Researcher: How does a nanobody hold a surface where charged arginines sit among aromatic rings and prolines? That is the problem at this site on a PadR family transcriptional regulator from Actinomycetes.

The target sequence is: MEPGVTGKTDAGKAESQLRKGVLEYCVLALLRDGPRYGVELLGVLGAVRVMATSQGTIYPLLARLRRDGLVDTSWQESPSGPPRRYYALTASGRTALEEFITIWPYFRDAVDSFIADTPGDSA

The starting nanobody is: EVKLVESGGGLVQPGGSLRLSCAASGSTSPPNIMGWYRQTPGKQRDLVADIYSSGYADYGDSVKGRFTISRDNTKNTVYLQMNSLKPEDTAVYYCYGEYSNGDAYWGQGTQVTVSS

Here is the predicted structure of the unmutated complex.
Amino acid sequence: MEPGVTGKTDAGKAESQLRKGVLEYCVLALLRDGPRYGVELLGVLGAVRVMATSQGTIYPLLARLRRDGLVDTSWQESPSGPPRRYYALTASGRTALEEFITIWPYFRDAVDSFIADTPGDSA
Amino acid sequence: EVKLVESGGGLVQPGGSLRLSCAASGSTSPPNIMGWYRQTPGKQRDLVADIYSSGYADYGDSVKGRFTISRDNTKNTVYLQMNSLKPEDTAVYYCYGEYSNGDAYWGQGTQVTVSS
Repeated sequence: MEPGVTGKTDAGKAESQLRKGVLEYCVLALLRDGPRYGVELLGVLGAVRVMATSQGTIYPLLARLRRDGLVDTSWQESPSGPPRRYYALTASGRTALEEFITIWPYFRDAVDSFIADTPGDSA
Repeated sequence: EVKLVESGGGLVQPGGSLRLSCAASGSTSPPNIMGWYRQTPGKQRDLVADIYSSGYADYGDSVKGRFTISRDNTKNTVYLQMNSLKPEDTAVYYCYGEYSNGDAYWGQGTQVTVSS
């Protein structure tokens, strides 16, 4: 009656692991068109159910991306409030994103191929 | 009104140590991130260290292994233990706090001078 009630199910664990594997590149993609601050990134990811994440996840990720040279930070003044820390892609960050974009369709198609044993509806 | 007050700066010889502290007040919620930047004349402020309310810490490459950041969430206070100080560590050190809405606040800065 209650499959997977013992805390996290394999499906819930799998979703979390999938998100962890791609979240970095989703963040880089969100920075493609200009700088964003951390709360803004959290909000945009939160609007997509499977990509929703927390401050406890996104801020360590952003710190690692900065250490790895994929993003830079800057402080920008707000018109009516305190400044905010913005994140922006570096040249290396843009290259990493482009590499992921190139690889992702192949990876996606391979996974779909392995799991596409759905009766009567595979195209 | 959010206010950040640094203390602990000063003059020290190479190889010496200093401990900076910074207390945040004036908000009903604690800062999500507290940290330190430093600035020398004519340069941008550079990240020294961040620490999150969780205790996760991040360091600039030039200070890793020599500096340790810590925080006391009950006092909204961040500390920077600076060991093995070098002349290139000479700078104005600014505390900052970033809150859950993304707004950040800065202290007025404290001078650290490493000279023989």

Modeller: Arginines invite acids and rings invite nonpolar neighbours, but burying a polar group costs it its water. Every structure and outcome here comes from prediction, with no measurement of binding behind it. Numbering runs sequentially along each chain, without an antibody scheme. Each mutant is compared with the current lead, initially the starting nanobody.

Researcher: The binder's E98, in CDR3, forms a salt bridge with target R85. What does E98D do?

Modeller: It is predicted to diminish binding greatly, and is dropped. No reliable docking emerges. The charge is unchanged, so the shorter side chain probably lacks the reach.

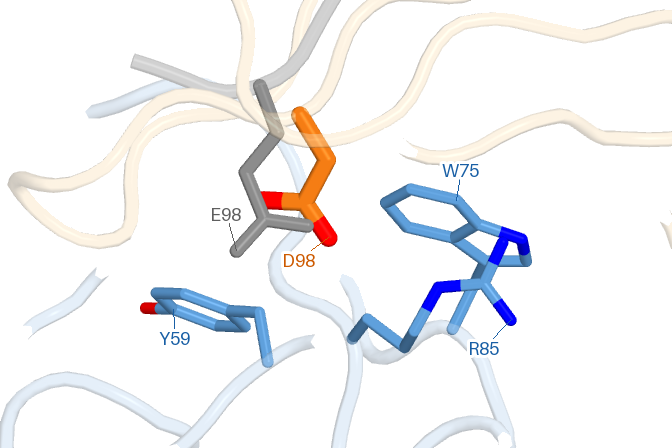
E98D near target Y59, W75 and R85, with the old side chain gray, the new one orange and target residues blue. Here and below, any dashes link polar atoms that lie close in one sampled model; the text goes by what most predictions agree on, which may be fewer bonds.

Researcher: In CDR2, D58 rests on target A63 and pairs with R66 and R67. What about D58Y?

Modeller: This mutant is expected to be a weaker binder, and is set aside. Its placement is uncertain, plausibly because tyrosine cannot offset the arginines' charge.

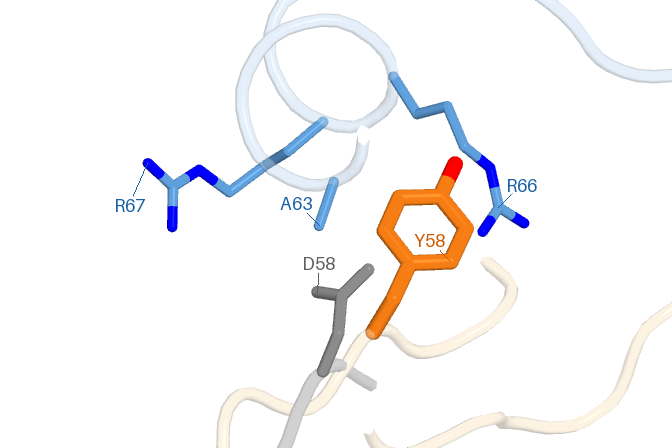
D58Y beside target A63, R66 and R67.

Researcher: Also in CDR2, D50 pairs with target R85, while Y52 lies against target Y59 and P60. And D50N with Y52E?

Modeller: Together they are predicted to diminish binding sharply, so neither stays. The complex is unresolved. Losing either the acid or the ring could be responsible.

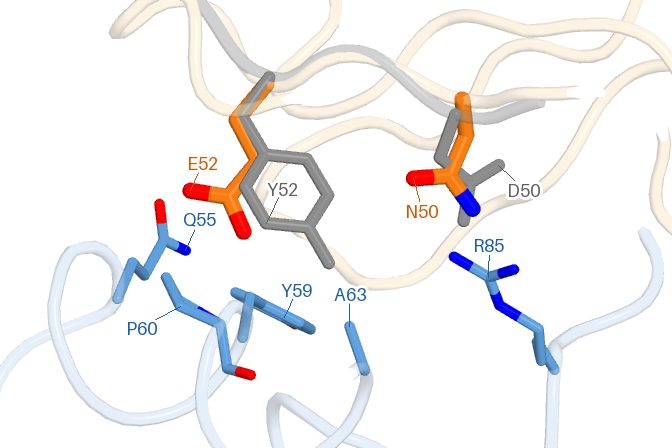
D50N and Y52E laid onto the earlier design's pose, with target Q55, Y59, P60, A63 and R85.

Researcher: CDR3's Y96 contacts target W75 and R85, hydrogen bonding to the latter. How does Y96E fare?

Modeller: It is expected to be a much weaker binder, and is discarded. No dependable arrangement appears. An acid near R85 apparently cannot substitute for the ring and its hydroxyl.

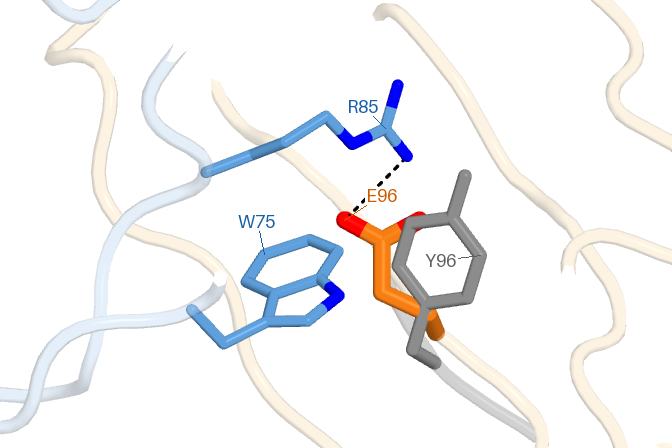
Y96E with target W75 and R85.

Researcher: N32, in CDR1, hydrogen bonds to target Q55, and Y105, in CDR3, leans on target P82. What about N32S plus Y105G?

Modeller: The pair is predicted to diminish binding, and is not kept. The docking is doubtful. Serine shortens a polar side chain and glycine removes a ring, but their effects cannot be separated.

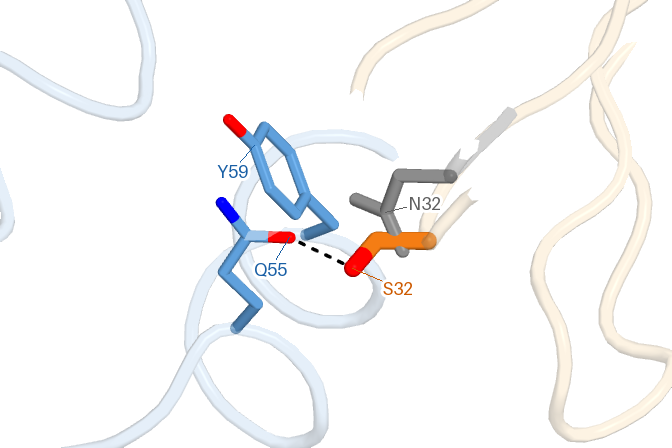
N32S near target Q55 and Y59.

Researcher: CDR3's A104 touches target W75 and shares a backbone hydrogen bond with target P83. What does A104I give?

Modeller: A mutant expected to be a far weaker binder, so alanine stays. It finds no convincing position. The branched side chain may crowd the spot where the backbones meet.

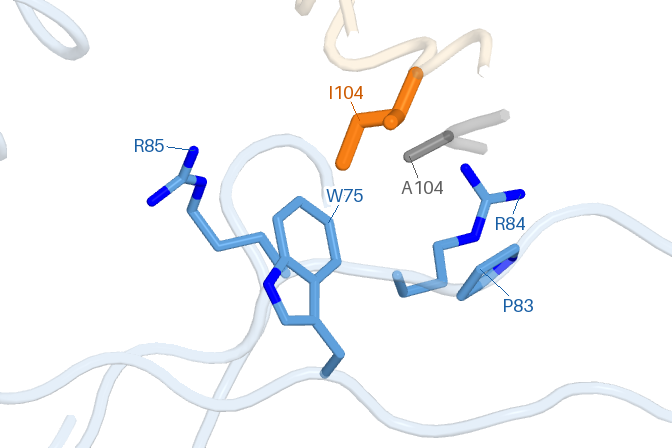
A104I among target W75, P83, R84 and R85.

Researcher: Suppose N32Q comes with D50S, changing the binder's partners for target Q55 and R85?

Modeller: That is predicted to diminish binding, leaving the current lead unchanged. The binding mode is unclear. Removing the acid is again a suspect, though the longer glutamine may contribute.

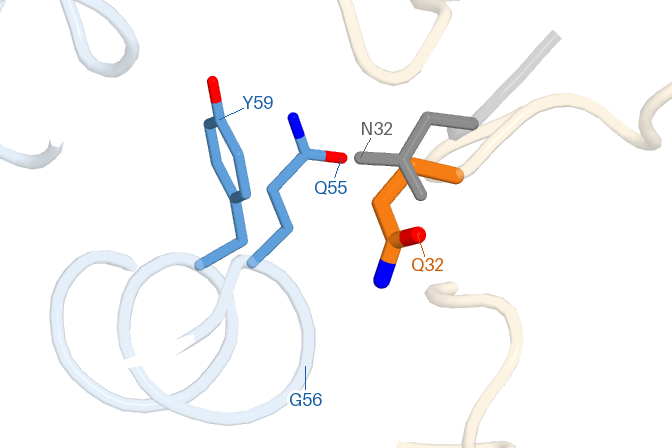
N32Q near target Q55, G56 and Y59.

Researcher: And D50T with Y52N, replacing the acid at target R85 and the ring at target Y59 and P60?

Modeller: This is expected to be a much weaker binder, and is dropped. It cannot be placed reliably. Small neutral side chains probably supply neither the charge nor the broad surface.

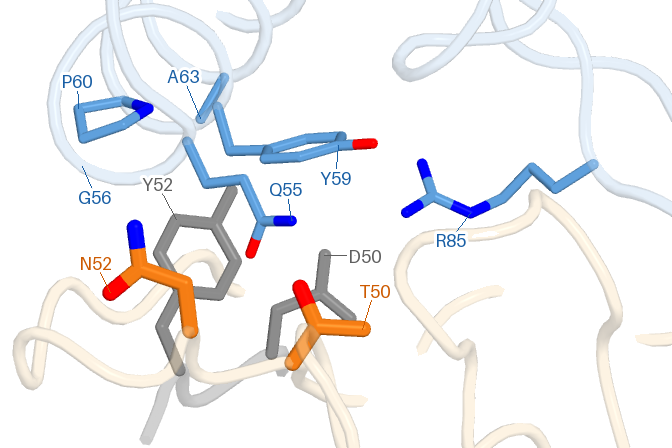
D50T and Y52N with target Q55, G56, Y59, P60, A63 and R85.

Researcher: CDR2's Y56 covers target P60 and A63 and hydrogen bonds to R67. What about Y56F?

Modeller: The replacement is predicted to boost binding greatly, and joins the current lead. F56 still covers P60 and A63, without the hydrogen bond. The ring seems to be what matters, and the hydroxyl may cost more to strip of water than its bond repays.

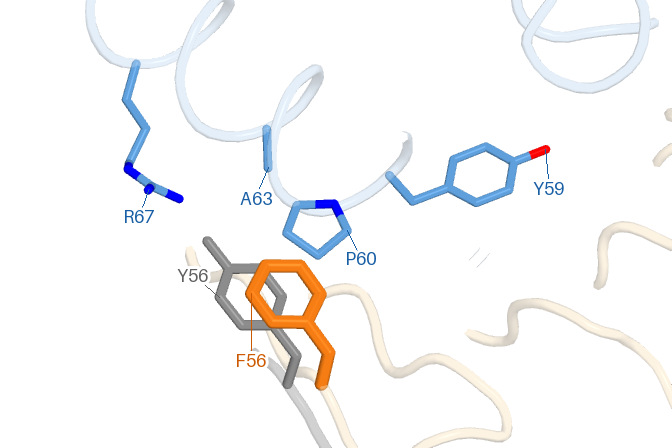
Y56F beside target Y59, P60, A63 and R67.

Researcher: S54, in the same loop, has no consistent contact with the target. What does S54T do?

Modeller: This mutant is expected to be a stronger binder, and becomes the current lead. T54 just grazes target G56, while binder N32 loses its hydrogen bond to target Q55. The added methyl may improve the local fit, though so light a contact explains little.

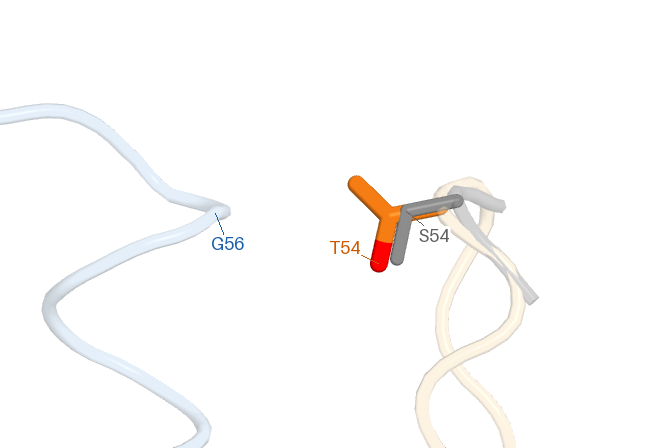
S54T with target G56.

Researcher: How about D58L, at the binder's acid that meets target A63, R66 and R67?

Modeller: It is predicted to diminish binding severely, so aspartate remains. No trustworthy complex forms. Leucine, like tyrosine, is uncharged, which suggests the salt bridges matter more than nonpolar contact here.

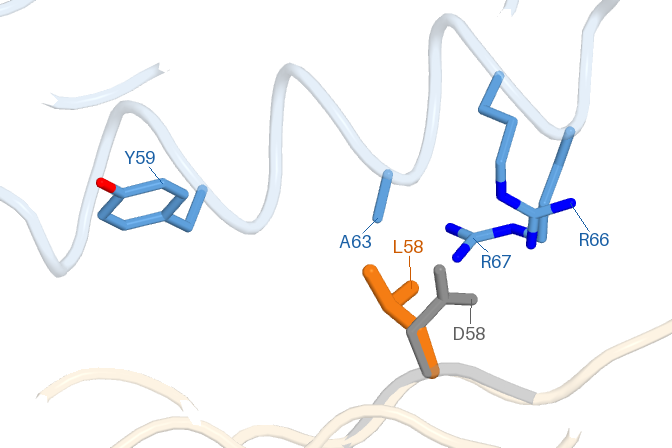
D58L laid onto the earlier design's pose, with target Y59, A63, R66 and R67.

Researcher: CDR1's S29 makes no lasting target contact. And S29F?

Modeller: Predicted binding is essentially unchanged, and serine is retained. Phenylalanine finds no partner either, presumably because this position lies outside the interface.

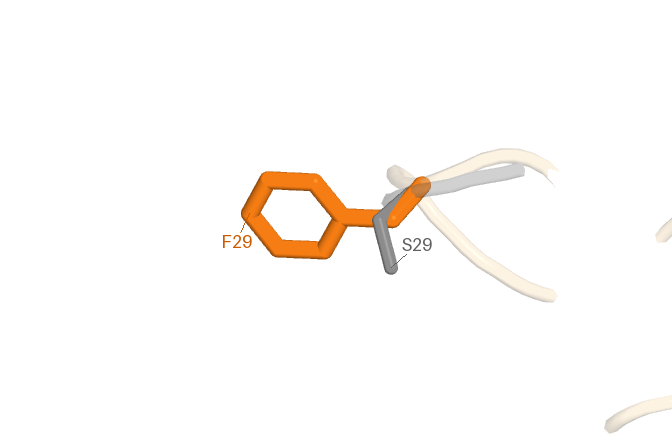
S29F, with no target residue close enough to draw.

Researcher: Neither M34 in CDR1 nor A57 in CDR2 steadily touches the target. What of M34F with A57L?

Modeller: Together they are predicted to boost binding, and both enter the current lead. Neither engages the target, but other contacts shift. Binder N32 regains its bond to target Q55, and binder Y96 gains a hydrogen bond to target W75 and packing against R85. Meanwhile, target W75 loses a hydrogen bond from binder Y37 and contact with binder A104, and the backbone of binder Y59 releases target R66. The effect looks indirect, perhaps through loop positioning, and neither replacement can be credited alone.

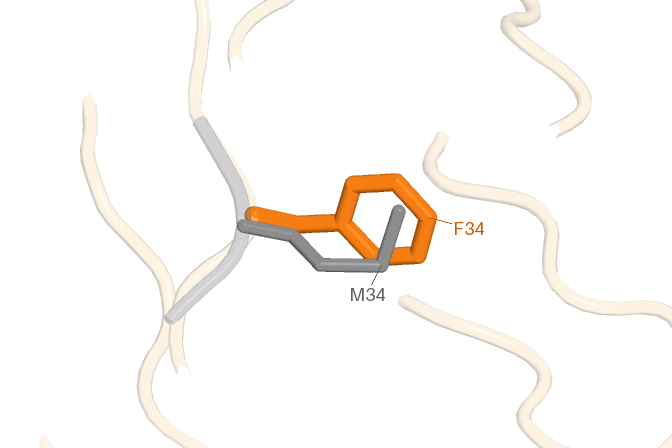
M34F, with no target residue near enough to show.

Researcher: Binder Y52 now rests on target Y59, and binder A104 keeps its backbone bond to target P83. What about Y52W with A104K?

Modeller: This is expected to be a far weaker binder, and is discarded. Its orientation is unsettled. Both side chains grow, so crowding at either site is plausible.

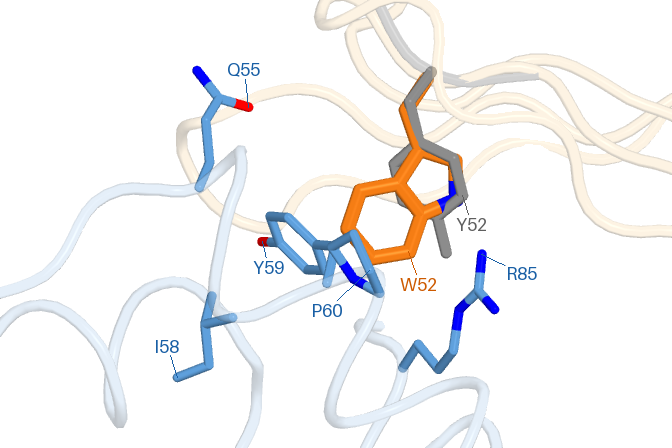
Y52W laid onto the earlier design's pose, with target Q55, I58, Y59, P60 and R85.

Researcher: And Y52T with D58N, changing the ring against target Y59 and the acid paired with target R66 and R67?

Modeller: They are predicted to diminish binding greatly, and neither is kept. The docking is unreliable. Asparagine preserves shape without charge and threonine has no ring, so either could account for it.

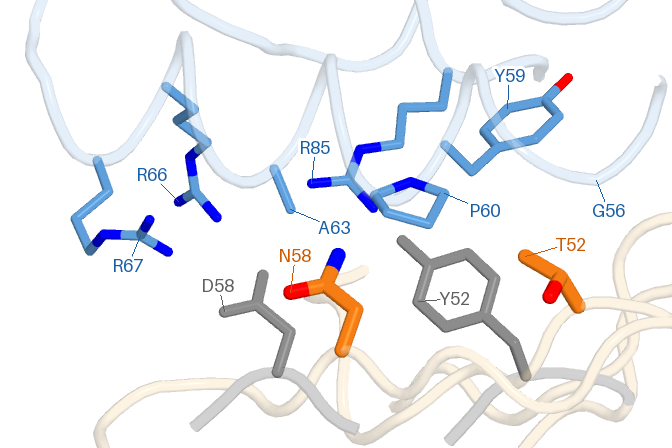
Y52T and D58N with target G56, Y59, P60, A63, R66, R67 and R85.

Researcher: CDR1's I33 also sits against target Y59. What does I33M do?

Modeller: The mutant is expected to be a much weaker binder, so isoleucine stays. M33 holds no steady contact, binder Y96 loses its hydrogen bonds to target W75 and R85, and binder E98 loses its salt bridge. Isoleucine's compact, branched shape may brace that neighbouring network.

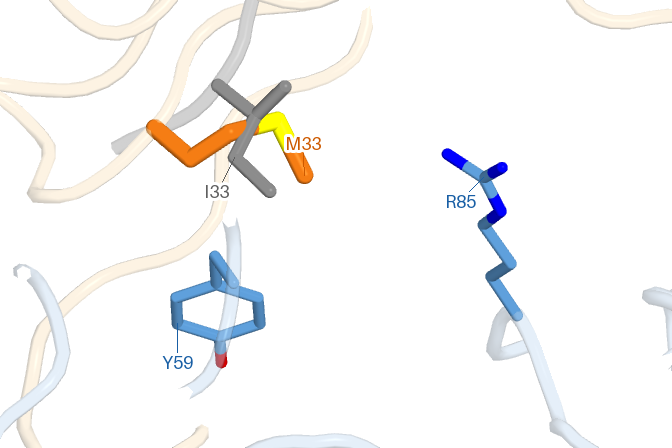
I33M near target Y59 and R85.

Researcher: What about Y52L alone, at the binder's ring on target Y59?

Modeller: It is predicted to diminish binding sharply, and is dropped. L52 touches target Y59 and P60. New hydrogen bonds link binder E98 to target Y59, and the backbones of binder Y59 and S100 to target R66 and Q55, respectively. However, binder Y96 loses its bonds to target W75 and R85, along with its packing on R85. The new contacts apparently cannot repay that disruption.

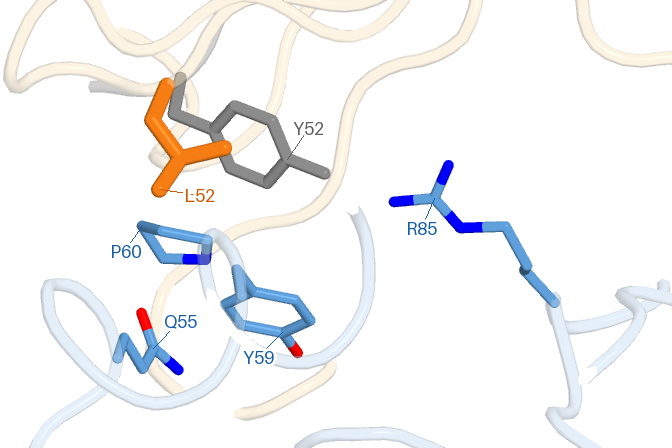
Y52L with target Q55, Y59, P60 and R85.

Researcher: Which design comes out best overall?

Modeller: The one carrying M34F, S54T, Y56F and A57L. It is expected to be a much stronger binder than the start, and its interface is modelled with confidence.

Its sequence is: EVKLVESGGGLVQPGGSLRLSCAASGSTSPPNIFGWYRQTPGKQRDLVADIYSTGFLDYGDSVKGRFTISRDNTKNTVYLQMNSLKPEDTAVYYCYGEYSNGDAYWGQGTQVTVSS

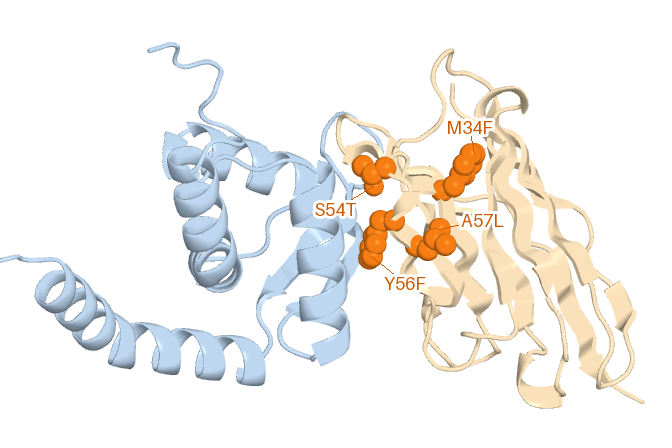
The whole final complex, with the target pale blue, the binder pale orange and the side chains changed by M34F, S54T, Y56F and A57L as orange spheres.

Researcher: So what does this target want from a binder?

Modeller: The predictions favor acids that reach its arginines: binder D50 and E98 at target R85, and binder D58 at target R66 and R67. Binder D103 pairs with target R84, though no mutant tests it.

They also favor closely fitted packing: binder I33 and Y52 on target Y59, binder Y96 against target W75 and R85, and phenylalanine at 56 over target P60 and A63. A small alanine suits binder position 104, whose backbone meets target P83. Threonine at 54 helps, as does the pair F34 and L57.

They disfavor neutralizing or shortening the interface acids, enlarging position 104, and even conservative hydrophobic replacements that disturb the network around target W75 and R85.